# Side-chain substitutions in a minibinder against a bacterial RES domain-containing protein

The site on this bacterial RES domain-containing protein posed a mixed chemical problem: a binder had to cover aromatic and aliphatic side chains while accommodating charges of both signs. All structures and binding effects described here were predicted by computation, and none was measured.

Target sequence: MQVYRVAARPFADDLSGEGARLYGGRWNPQGLPVLYTAESLPLAILETLVNIPPDFLGSPLFCRVTLSIPDDTRFAIVSPDELPADWQAYPPPVELTEIGKRWLTQKETVGLKVPSTVAGGEGWNLLFNPRHPEFDQIKLETAAPFVFDARLLRRQQESVI

Starting binder, 63 residues: MTREEKRRKARRFLIKVSGGPGSYVIEPPEDDESGKKFSPEIAKKAEKMVEELADELEEKEKQ

The predicted pose of the binder on its target:
């Protein structure tokens, strides 16, 4: 099966999860590496888009990244029912990082399937543990230049009052 | 913005997105601490991108 990232060019071919290790993330504390992906390229695009300062939208700084994993890859699954009511908040509740930390340290599965916050509660992020023995089965298939549609830049300028 | 302020804006953004989709760092630290640096290879690429983004911000200020 394929999973997707839209990544800044310096990180495009890096599968180590070093950014998440250094700075933490929604689902991991600092100190534990995680490779974050999305189940679809449109979801990866949307998740990147909501975080880009307008000044950088037209910049040639991103790659679209396709990874392959075995179809029988094992995932733990986080149900929205298991989450605090404010799990979609920004900043997220610390409980999300505790869920991720438990999964990372137990190493039962190479993958964790978590709900995405950016598509109205639809869609999945697929997290991978670089310290799990099965992580080596994840392969970089492509990393190609990606530029957001120019109409996104025009719409932001038109909405300035 | 000064050139250094433009670099800081670019670095904070690259740090913010370095974890990938669904991760996103909420508030990267202002100061550089031991163990909070990318590998030398990634750091070199990131600093090159920082300068390119700072150049773009300067060009936009001229317009």

Target residues are labelled as such; all others belong to the binder. Initially, F13 in helix 1 and L53 in helix 3 covered a hydrophobic patch around target F56 and L61. The loop spanning P21 to Y24 ran past target R26, Y36 and E47, while F38 rested against target F11, E18, L22 and Y23. This binder served as the first working design.

(1) Our model suggested that Y24→D enhanced recognition of the target. In the loop, tyrosine had lain against target E47 and N51 and hydrogen-bonded to the backbone of target E47 and T48. Aspartate instead formed a salt bridge with target R26, hydrogen-bonded to target N51 and contacted target Y90. Pairing with the arginine plausibly outweighed the lost interactions, and D24 entered the working design.

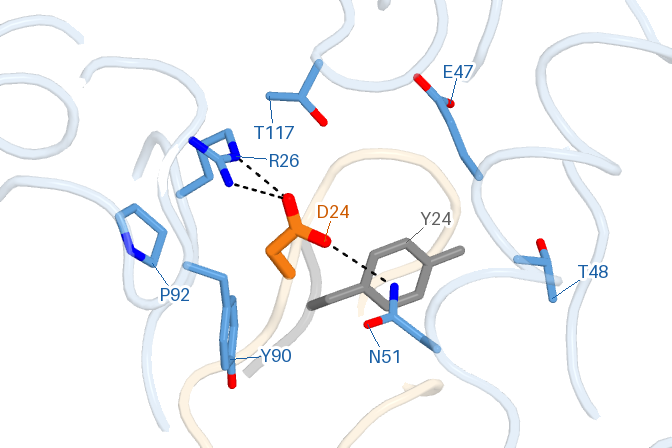
Y24→D, with the old side chain in gray, the new in orange, and target residues including R26, E47, N51 and Y90 in blue. These views use one predicted model apiece and draw its polar contacts as dashes; the description keeps to bonds found in a majority of the models.

(2) Relative to the working design, G20→W + V25→T + F38→Y probably bound far worse. Tryptophan added bulk against target R5, Y36, T37 and E47, and neighboring P21 lost target R5. T25 preserved a backbone hydrogen bond to target Y90, while Y38 lost contact with target E18. The loop may have been crowded, although no substitution was tested alone.

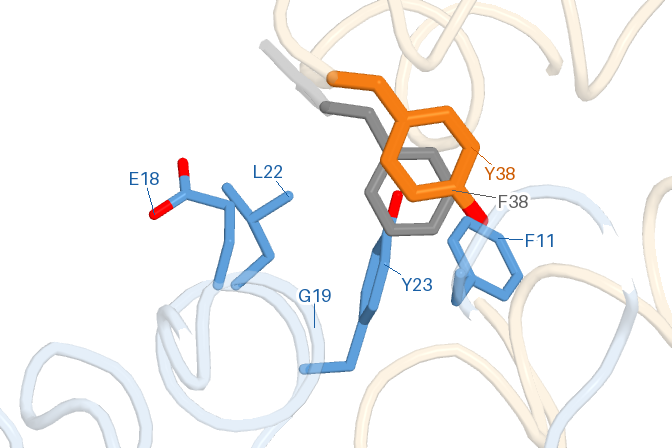
F38→Y beside target F11, E18 and L22.

(3) Our reading of D24→L + F38→R + L53→Y was a large predicted loss in affinity. The binder could not be placed reliably, so its new contacts were unknown. Possible causes included removing the carboxylate that paired with target R26 and introducing a charge where phenylalanine had covered target F11 and L22.

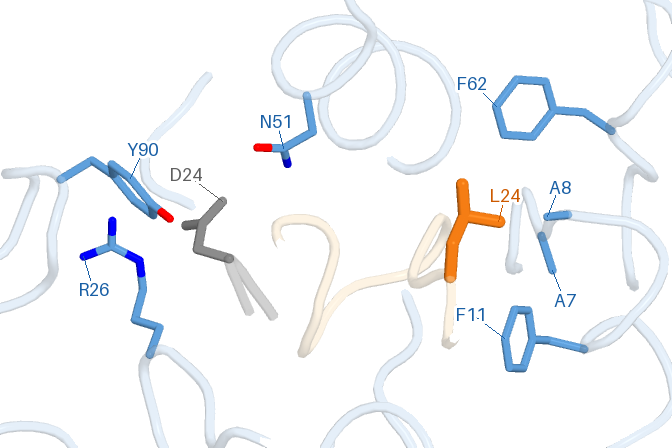
D24→L laid onto the earlier design's pose, with target R26, N51 and Y90.

(4) The model indicated that L14→D + K37→H + F38→H hindered recognition. Positions 14 and 37 only grazed the target before and after. H38 retained target L22 but lost target F11 and E18, suggesting that a smaller, more polar ring covered this patch poorly, though the accompanying substitutions may have contributed.

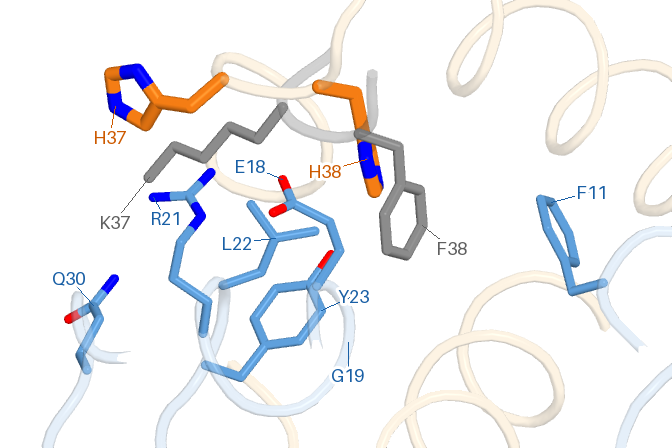
F38→H + K37→H near target F11, E18, R21 and L22.

(5) Compared with the working design, A10→F + K16→T + P21→K was predicted to bind much more weakly. Proline had nestled among target R5, Y36, T37, A38, A44 and E47, with a backbone hydrogen bond to target N125; lysine reached only target G25 and Y36. The binder shifted, and T16 lost target N51. F10 gained packing against target F56, apparently too little to offset the disturbed loop.

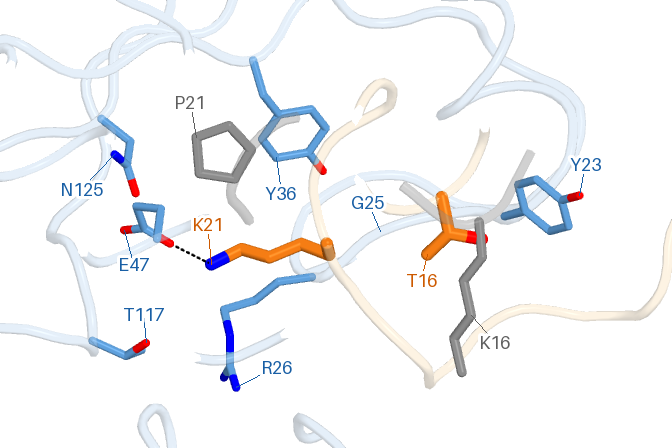
P21→K + K16→T near target G25, Y36 and E47, with the old binder laid onto the new pose.

(6) For G35→L + M49→L, the computed result was a gain in affinity. In helix 3, L49 kept methionine's contacts with target P10 and L61 but gave up target R9. Position 35 made no stable contact in either form, yet nearby S34 gained a backbone hydrogen bond to target Y23, and F38 added target G19 and Y23. Leucine favors helices more than glycine does and may have steadied helix 2, but the two effects were not separated. Both substitutions were carried forward.

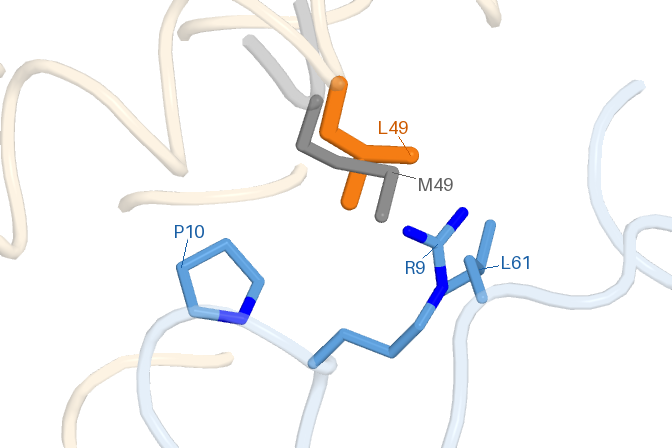
M49→L beside target R9, P10 and L61.

(7) Our model suggested that F13→Y left recognition essentially unchanged. Both rings contacted target I52, P53, F56, L61 and F62, so this patch seemed to tolerate the hydroxyl without rewarding it. Hydrogen bonds from K16 to target Y90 and from D24 to target N51 appeared without evident benefit. The working design kept F13.

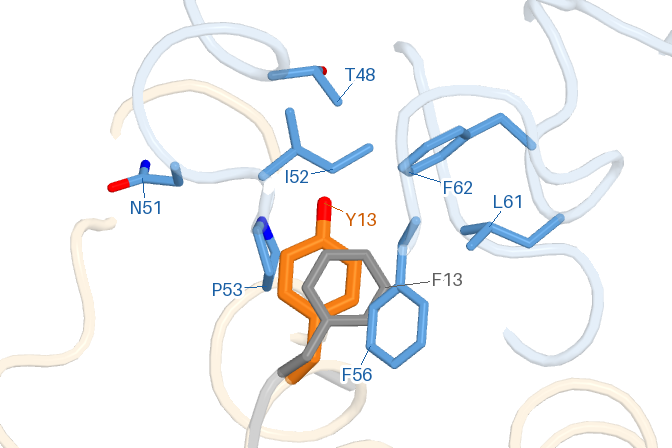
F13→Y among target I52, P53, F56, L61 and F62.

(8) Against the working design, D24→W + V25→A + L57→R was expected to bind far worse. No dependable arrangement of the complex emerged. Tryptophan could not have replaced the salt bridge to target R26, and alanine offered less surface to target Y23, but these explanations remained inferences.

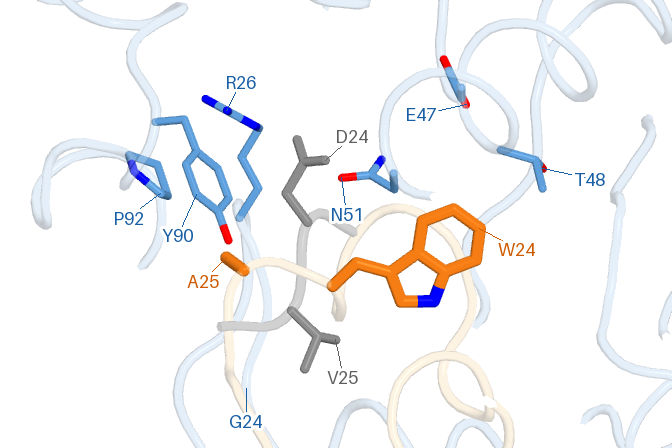
D24→W + V25→A with target R26, N51 and Y90.

(9) We read V17→I + E30→D + A43→S as a predicted gain in affinity. In helix 1, I17 brushed target F62 in addition to target A8 and N51, while positions 30 and 43 still had no lasting target contact. The hydrogen bonds seen in design 7 appeared again, but they had brought no gain there, so the contacts did not clearly explain this result. All three substitutions joined the working design.

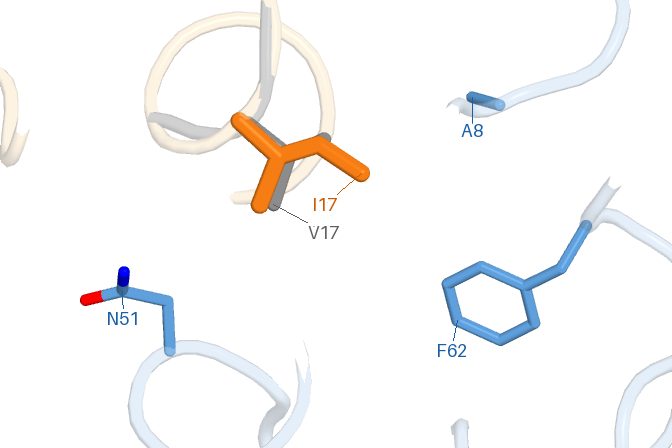
V17→I near target A8, N51 and F62.

(10) In the model, I15→Y + P21→L impaired recognition. Y15 kept target Y23 and added target L22 and a hydrogen bond to the backbone of target G19. However, L21 lost target R5 and the backbone hydrogen bond to target N125, and G22 lost its bond to target E47. As in design 5, the loop may have needed proline's rigid shape.

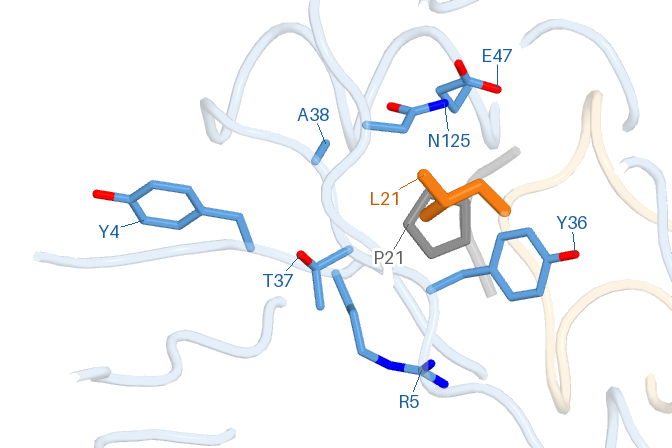
P21→L among target R5, Y36, E47 and N125.

(11) Relative to the working design, I15→R + K16→R + F38→L was predicted to bind worse. R15 still lay against target Y23, and R16 hydrogen-bonded to target N51 as well as target Y90. L38 no longer reached target G19 or Y23, and P29 also lost target Y23. Reduced coverage of that tyrosine was one possible cause.

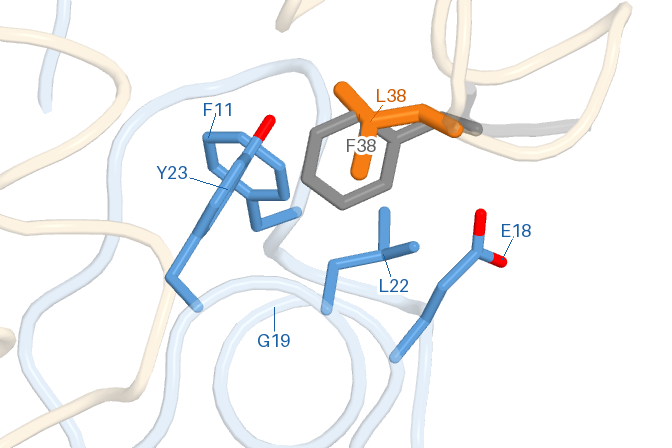
F38→L beside target F11, G19, L22 and Y23.

(12) For K9→W, the calculations showed no real difference in affinity. This helix 1 position traded its salt bridge with target D55 for a hydrogen bond, kept target F56 and added target P53. Extra packing presumably balanced the lost charge pair. K9 was retained.

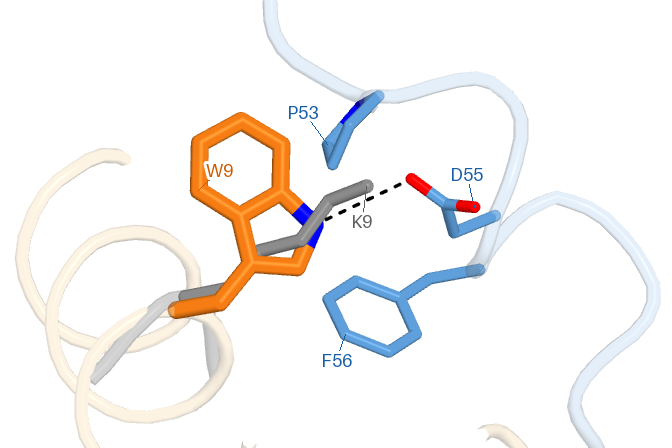
K9→W near target P53, D55 and F56.

(13) Our model suggested that K45→R + E52→K + L53→F, all in helix 3, strongly hindered recognition. R45 gained a salt bridge with target D13, but the charge reversal at position 52 removed one with target R9. F53 reached target F62, while F13 lost target L61. Either the broken charge pair or competition between the rings could have contributed.

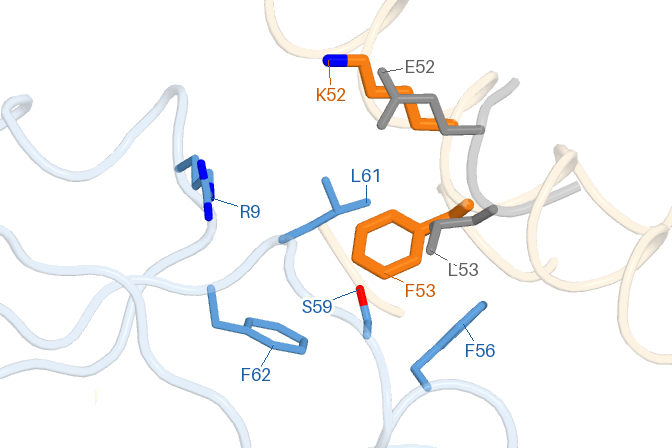
L53→F + E52→K near target R9, F56, L61 and F62.

(14) Compared with the working design, I15→M + G22→Q was modelled as binding worse. M15 preserved the contact with target Y23. Q22 lay against target Y36, E47 and N125 but lacked glycine's backbone hydrogen bond to target E47, and P21 lost target R5, Y36 and T37. The new side chain appeared to displace its neighbor.

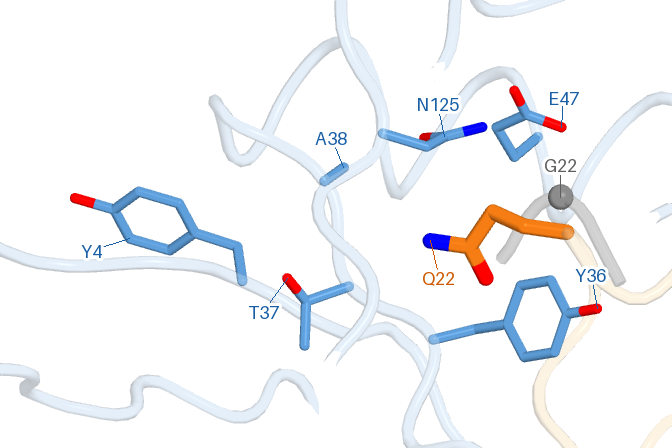
G22→Q among target Y36, E47 and N125.

(15) Our reading of G22→H was a predicted loss in affinity. Histidine packed extensively and hydrogen-bonded to target E47 and the backbone of target T37. Meanwhile, P21 lost target Y36 and T37 and its bond to target N125. This single substitution supported the inference that glycine left room for proline, an arrangement worth more than the added contacts.

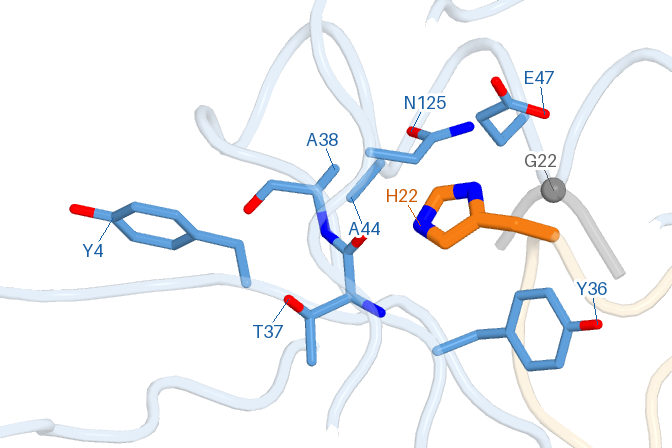
G22→H among target Y36, T37, E47 and N125.

(16) The model indicated that L35→F + L57→F weakened recognition. Position 35 went from skimming target Y23 to resting on target F11, while F57 kept leucine's contacts with target D55 and F56. The contacts offered no clear reason for the loss.

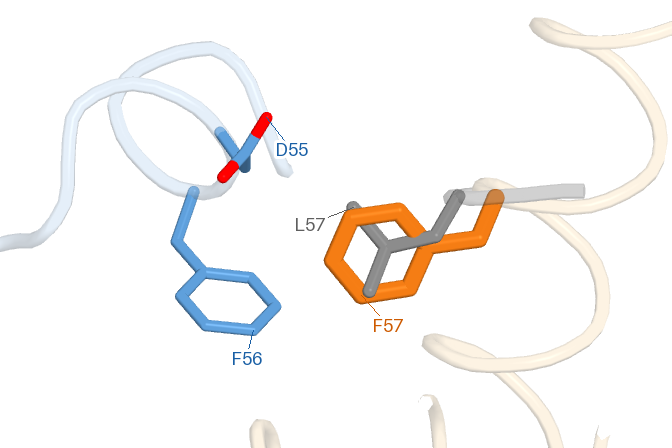
L57→F beside target D55 and F56.

Design 9 was the best overall and was predicted to bind far better than the starting binder, with a confidently modelled interface. It carried V17→I + Y24→D + E30→D + G35→L + A43→S + M49→L.

Final sequence: MTREEKRRKARRFLIKISGGPGSDVIEPPDDDESLKKFSPEISKKAEKLVEELADELEEKEKQ

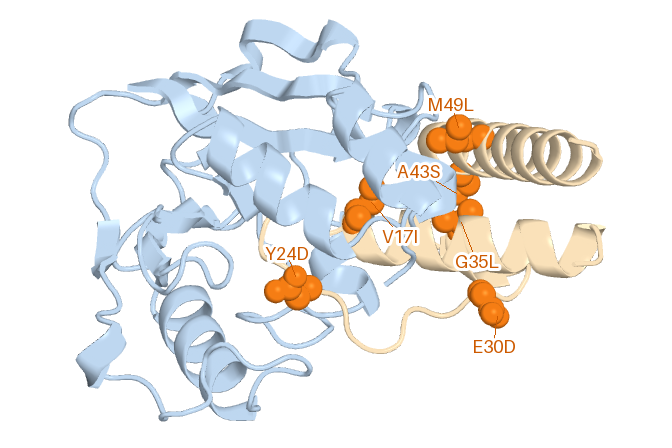
The final complex, with the target in pale blue, the binder in pale orange and side chains that differ from the start as orange spheres.

For this target, the predictions favored a loop with proline at 21 against target Y36, glycine at 22 to leave it room, and aspartate at 24 to pair with target R26. That aspartate was the only gain traced to a single substitution. They also favored an aromatic ring at 13, either phenylalanine or tyrosine, over the patch around target F56, and accepted lysine or tryptophan at 9.

Less certainly, because they were only changed in combination, the predictions favored phenylalanine at 38 across target F11, L22 and Y23, glutamate at 52 opposite target R9, and leucines at 35, 49, 53 and 57. The changes they argued against were added bulk at 20 to 22, removal of the negative charge at 24 or 52, and new contacts made at the expense of P21 or F38.